# Designing a minibinder for NusG

The target is the putative transcription antitermination protein NusG from Sphingomonadaceae.

Target sequence: MAASRGQNALQWYVAETLPRQEHVAIQNLKRQQFKSFCPRFRKVKRHGRRVETVLAPLFPGYVFVSFDRDRHPWRSIYGTRGVKRLAGIDSARPWPVPEAAMQQILSRCEDGVVTKMADSFEPGQQVRLINGPFAQKIASVESLDDKGRVLILLEIMGHKRVLKVNEGSIMSCSAK

Starting binder sequence: EEEEVEELSLEQAIDILKIFKKLGLGPFFDSKEDIKAYLNYYLFQYDDDDDDEDYEEEYDEFNEIFDENYEEILEILQ

All structures and binding outcomes here are computed rather than measured, with each outcome resting on a predicted interface.

## The binder's acidic loop and second helix

In the mutant with Leu10 to Phe, Lys22 to Asn, Asp47 to Pro and Asp50 to Glu, the predicted interaction with the target is preserved. The new ring rests on target Ile130 and Met171, which the leucine only grazes, while hydrogen bonds to target Gln104 and His47 disappear. Gains and losses may cancel, and the starting design remains the running best.

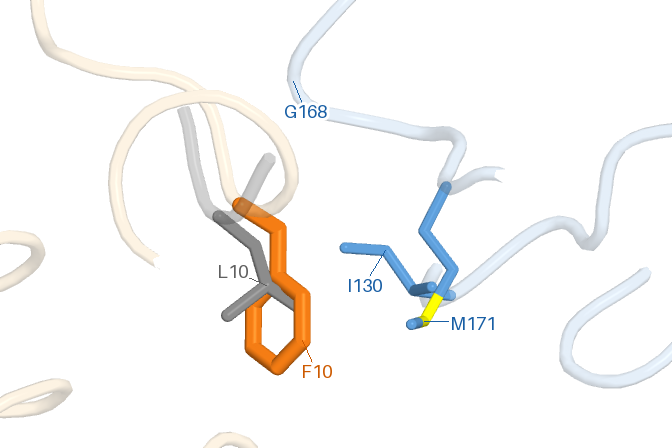
Leu10 to Phe beside target Ile130 and Met171, with the old side chain gray, the new one orange and target residues blue. Only one of the repeated predictions is pictured each time, with dashes for its possible hydrogen bonds; only those that persist from model to model count as bonds in the text.

With Leu8 to Lys, Tyr41 to Asp, Gln45 to Pro and Asp47 to Tyr, predicted affinity is far lower than that of the running best. No reliable complex emerges. Binder Leu8 and Tyr41 normally lie against target Phe41, and the tyrosine also covers target Pro60. Charged replacements probably suit this nonpolar surface poorly.

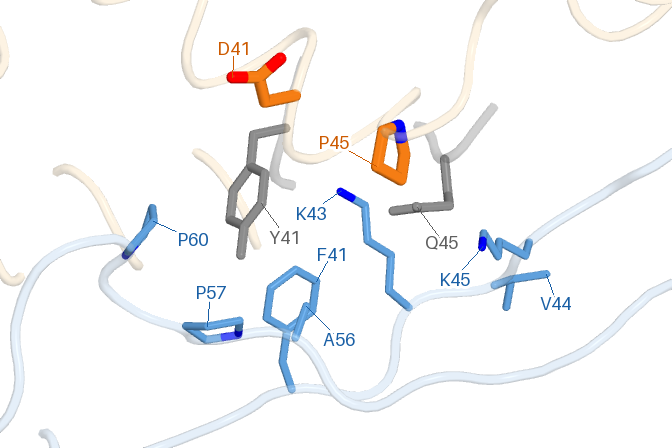
Tyr41 to Asp and Gln45 to Pro, overlaid on the earlier pose near target Phe41, Val44 and Pro60.

For the mutant with Asp15 to Gly, Tyr41 to Glu, Gln45 to Phe and Asp47 to Leu, predicted affinity declines sharply. The binder's placement is again uncertain. An acid replaces its Tyr41 ring once more, and glycine both removes a salt bridge to target Arg108 and may loosen the first helix.

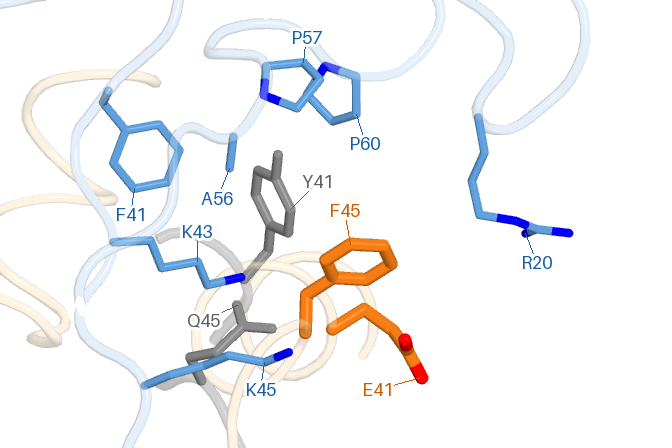
Gln45 to Phe and Tyr41 to Glu, overlaid on the earlier pose near target Phe41, Lys43 and Pro60.

Within the binder, changing Leu25 to Phe, Tyr41 to Ile, Tyr42 to Ala and Asp50 to Glu greatly decreases predicted affinity. No dependable binding mode is found. Together, the two tyrosines cover target Phe41, Leu58 and Pro60 and hydrogen bond to the neighboring backbone. Isoleucine and alanine are nonpolar but probably cannot fill the same space.

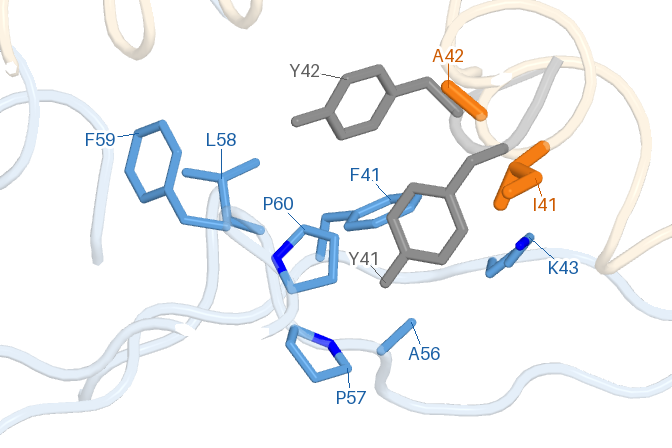
Tyr41 to Ile and Tyr42 to Ala, overlaid on the earlier pose near target Phe41, Leu58 and Pro60.

## The binder's tyrosine pair and third helix

In the mutant with Tyr42 to Phe, Asp47 to Ser, Asn69 to Trp and Glu72 to Ser, the modelled interaction is greatly weakened. The binder shifts. Its Phe42 still meets target Phe41 and Leu58, but has no hydroxyl to bond to the Leu58 backbone. Binder positions 69 and 72 both let go of the target around Met171, so the damage could come from either site.

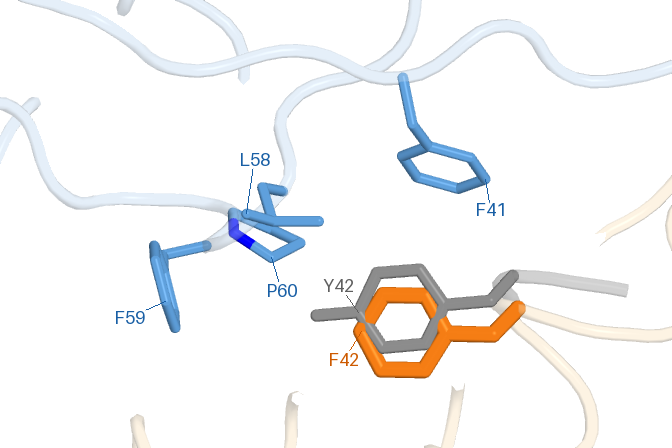
Tyr42 to Phe beside target Phe41, Leu58 and Pro60.

The mutant with Leu8 to Thr, Glu11 to Tyr, Tyr41 to Phe and Asn69 to Phe seemingly has much lower predicted affinity than the running best. It cannot be placed reliably. Binder Glu11 ordinarily hydrogen bonds to the side chain and backbone of target Ser172, an arrangement tyrosine is unlikely to reproduce, though the other mutations may contribute.

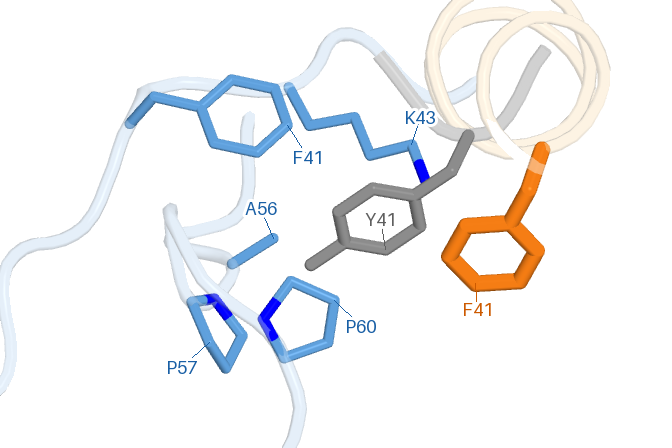
Tyr41 to Phe, overlaid on the earlier pose near target Phe41, Pro57 and Pro60.

For the mutant with Asp49 to Glu, Glu72 to Arg and Glu75 to Gln, predicted affinity holds steady. The binder moves, and none of the new side chains makes a lasting contact. Even the hydrogen bonds from binder Glu72 to target Ser174 vanish. The contacts do not explain this tolerance, and the running best is unchanged.

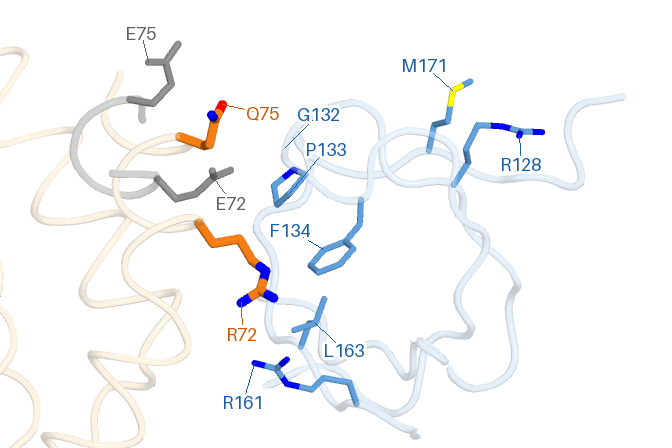
Glu72 to Arg and Glu75 to Gln, with target Arg128, Phe134 and Met171.

## The target's hydrophobic patch and basic strand

Within the binder, changing Ile19 to Leu, Leu23 to Ile and Glu58 to Lys increases predicted affinity. Binder position 19 keeps target Phe59 and Gln104 and exchanges Ile105 for Arg108. Position 23 keeps target Phe64 and exchanges Phe59 and Ile105 for Val97. Different branching at the same size may fit this patch better, although binder position 58, which has no steady contact, could act indirectly. This mutant becomes the running best.

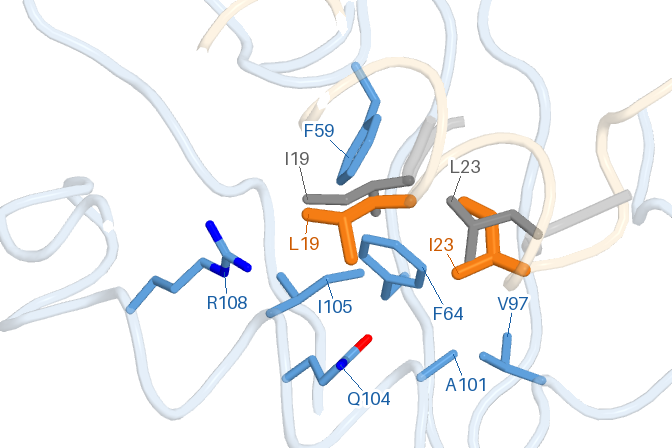
Leu23 to Ile and Ile19 to Leu among target Phe59, Phe64, Val97 and Ile105.

In the mutant with Phe20 to Tyr, Asp47 to Tyr and Ile76 to Gln, the predicted interaction is strengthened. Binder Tyr47 replaces a salt bridge to target Lys45 with packing and a hydrogen bond, and its backbone pairs with target Arg46. Binder Gln76 leaves target Met171 to bond to the Ser172 backbone, while binder Tyr20 stays against target Phe59 and Tyr62. The new backbone contacts may account for the gain. All three mutations are carried forward.

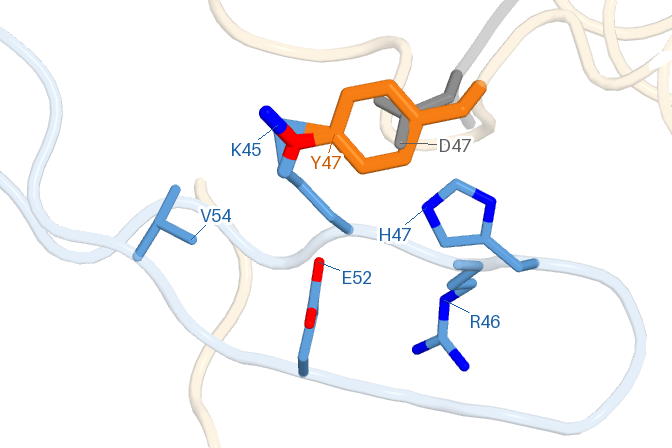
Asp47 to Tyr beside target Lys45, Arg46 and His47.

## The binder's first and third helices

With Val5 to Phe, Leu25 to Phe, Asn69 to Lys and Glu72 to Asp, predicted affinity is far lower than that of the running best. Both phenylalanines keep their predecessors' contacts. Binder Lys69, however, leaves target Ile130 and Met171 and brings a positive charge close to target Arg128, while the shorter Asp72 no longer reaches target Ser174. Repulsion combined with lost contact is a plausible cause.

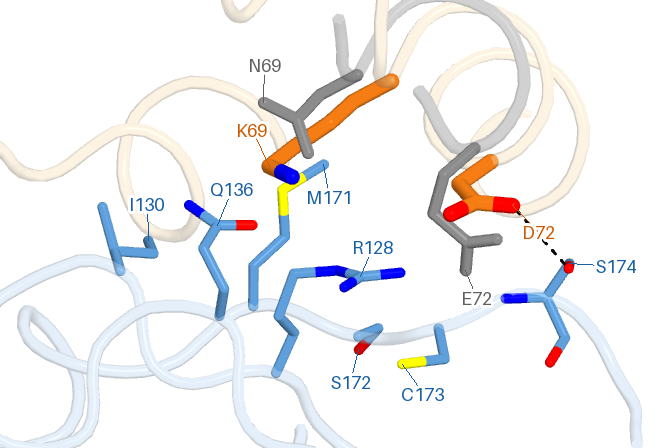
Glu72 to Asp and Asn69 to Lys near target Arg128, Met171 and Ser174.

For the mutant with Ser9 to Lys, Glu11 to Gln, Tyr20 to Ile and Ile65 to Leu, predicted affinity falls steeply. No trustworthy complex forms. Glutamine keeps the length of binder Glu11 but may accept hydrogen bonds from target Ser172 less well. The binder also loses its ring against target Phe59 and Tyr62, so the cause remains open.

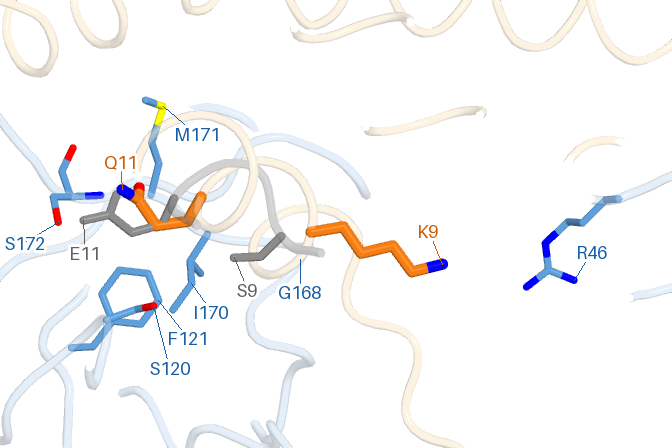
Glu11 to Gln and Ser9 to Lys, overlaid on the earlier pose near target Ser120, Phe121 and Ser172.

Within the binder, changing Leu19 to Val, Asp52 to Tyr and Ile73 to Trp greatly decreases predicted affinity. The binding mode is unresolved. Valine may be too short to span target Phe59 and Gln104 as leucine and isoleucine do. The other mutations put bulky rings where there was only glancing contact, and could disturb the binder's fold.

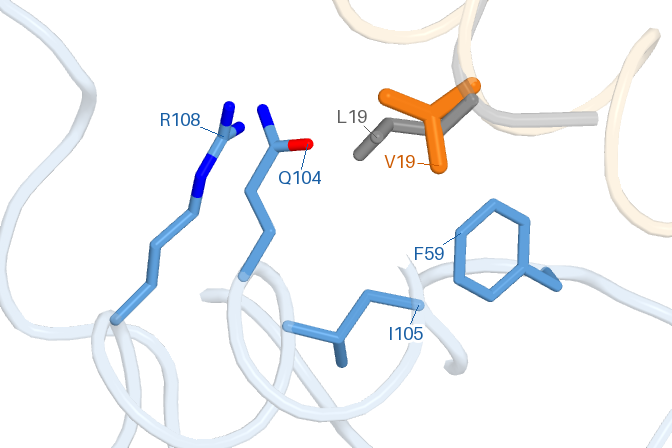
Leu19 to Val, overlaid on the earlier pose near target Phe59, Gln104 and Ile105.

In the mutant with Leu8 to Lys, Ile23 to Val and Glu68 to Lys, the modelled interaction is weakened. Binder Val23 keeps target Phe64 and Val97 but falls short of Phe59. Binder Lys8 retains target Phe41 and bonds to the Arg42 backbone, yet loses Met117. The hydrogen bond from binder Tyr42 to the target backbone also goes. Thinner nonpolar packing may underlie the decline.

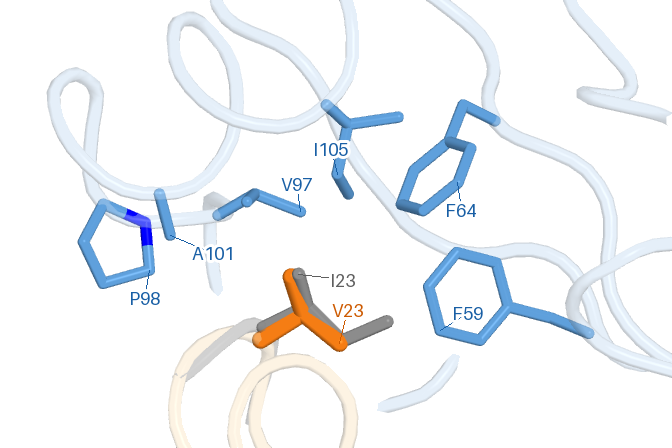
Ile23 to Val beside target Phe59, Phe64 and Val97.

## Polar contacts around the hydrophobic patch

The mutant with Gln12 to Glu, Tyr41 to Phe and Tyr47 to Asp seemingly has the same predicted affinity as the running best, and is not adopted. Binder Phe41 still covers target Phe41 and Pro60 while losing the hydrogen bond to the Pro57 backbone, which suggests that the ring matters more than the hydroxyl. Binder Asp47 restores the salt bridge to target Lys45, and binder Glu12 adds contact with target Ala118 but sits near the like-charged Glu167.

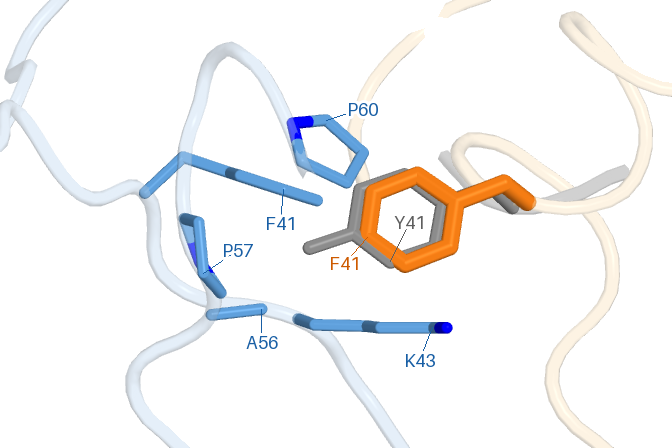
Tyr41 to Phe beside target Phe41, Pro57 and Pro60.

For the mutant with Leu8 to Glu, Glu68 to Asp and Glu72 to Leu, predicted affinity declines sharply. The binder shifts, and its Glu8 abandons target Phe41 and Met117. Binder Leu72 lies against target Met171 but cannot supply the hydrogen bonds to Ser174. Since an earlier mutant tolerates losing those bonds, the lost packing at binder position 8 is the stronger suspect.

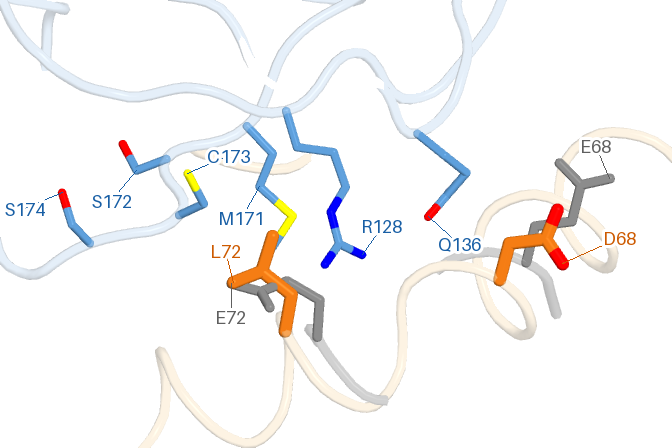
Glu72 to Leu and Glu68 to Asp near target Arg128, Gln136 and Met171.

Within the binder, changing Glu11 to Ser, Ile23 to Trp and Tyr41 to Phe greatly decreases predicted affinity. No convincing complex appears. Phenylalanine at binder position 41 has already been tolerated, which points to the other mutations. Serine is probably too short to reach target Ser172, and tryptophan may overfill the space between target Phe59, Phe64 and Val97.

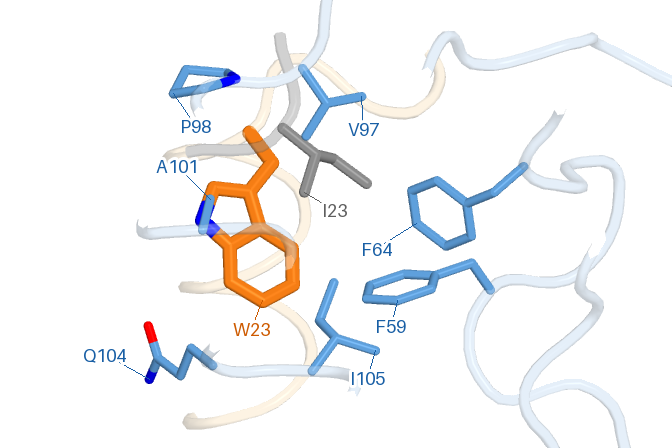
Ile23 to Trp, overlaid on the earlier pose near target Phe59, Phe64 and Val97.

In the mutant with Val5 to Glu, Gln12 to Glu and Glu72 to Asn, the predicted interaction is preserved. Binder Asn72 stays against target Met171 and Cys173 and hydrogen bonds to the Ser172 backbone instead of Ser174, which may be a fair exchange. Binder position 5 loses target Val44 at no evident net cost. The running best stands.

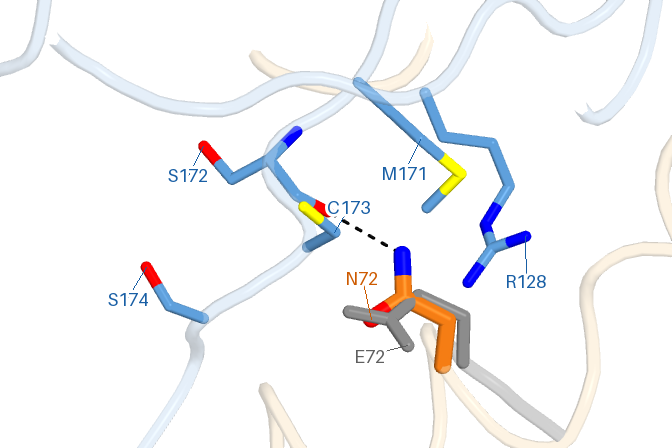
Glu72 to Asn beside target Met171, Ser172 and Ser174.

With Asp15 to Glu, Ile16 to Val, Gln45 to Pro and Tyr46 to Asp, predicted affinity is higher than that of the running best. Binder Asp46 forms a salt bridge to target Lys43 and pairs its backbone with target Val44 and Arg46, possibly helped by the rigid Pro45. Binder Asp48 gains a salt bridge to target Lys45, and binder Val16 adds contact with target Phe59. Salt bridges from binder positions 15 and 7 to target Arg108 and Arg46 are lost. An acidic loop fitted along a basic strand plausibly outweighs those losses, and all four mutations are kept.

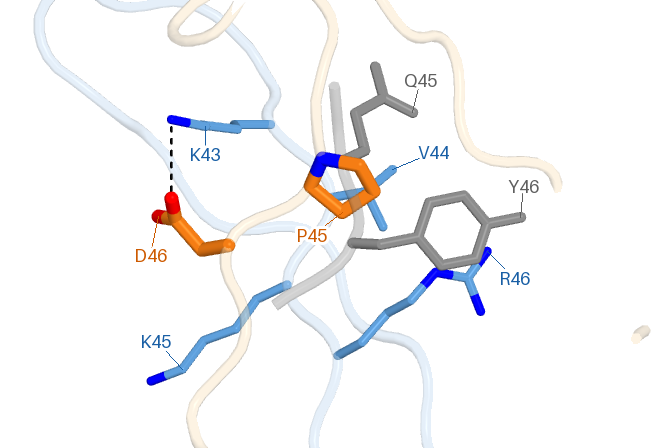
Gln45 to Pro and Tyr46 to Asp along target Lys43, Val44, Lys45 and Arg46.

## What this target wants from a binder

That last mutant is the best design overall, with a confidently modelled interface and predicted binding far better than at the start.

Final binder sequence: EEEEVEELSLEQAIEVLKLYKKIGLGPFFDSKEDIKAYLNYYLFPDYDDDDDEDYEEKYDEFNEIFDENYEEILEQLQ

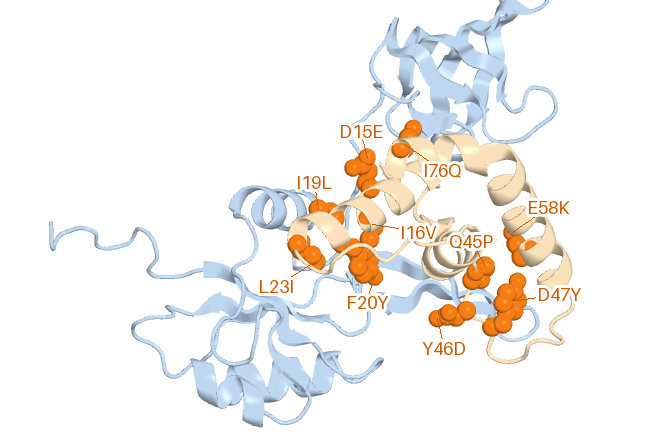
The final complex, with the target pale blue, the binder pale orange and side chains that differ from the start as orange spheres.

The predictions favor medium-sized aliphatic side chains on the patch around target Phe59, Phe64 and Val97, with Val16, Leu19 and Ile23 in the final binder. Around target Phe41, Leu58 and Pro60, they favor leucine at binder position 8, an aromatic ring at 41 and tyrosine at 42.

Among polar contacts, they favor binder Glu11 against target Ser172, and binder Asn69 beside target Ile130. Along the target strand from Lys43 to Arg46, they favor backbone pairing and acidic side chains, supplied by the binder loop with Pro45, Asp46 and Asp48. Binder position 47 accepts varied side chains, and results at position 72 are mixed.

Because mutations always come in groups, these preferences are inferences. The predictions argue against removing the ring at binder position 41, putting a charge at 8, replacing Glu11, shrinking 19 or 23 to valine, putting tryptophan at 23, or placing a bulky or positive side chain at 69.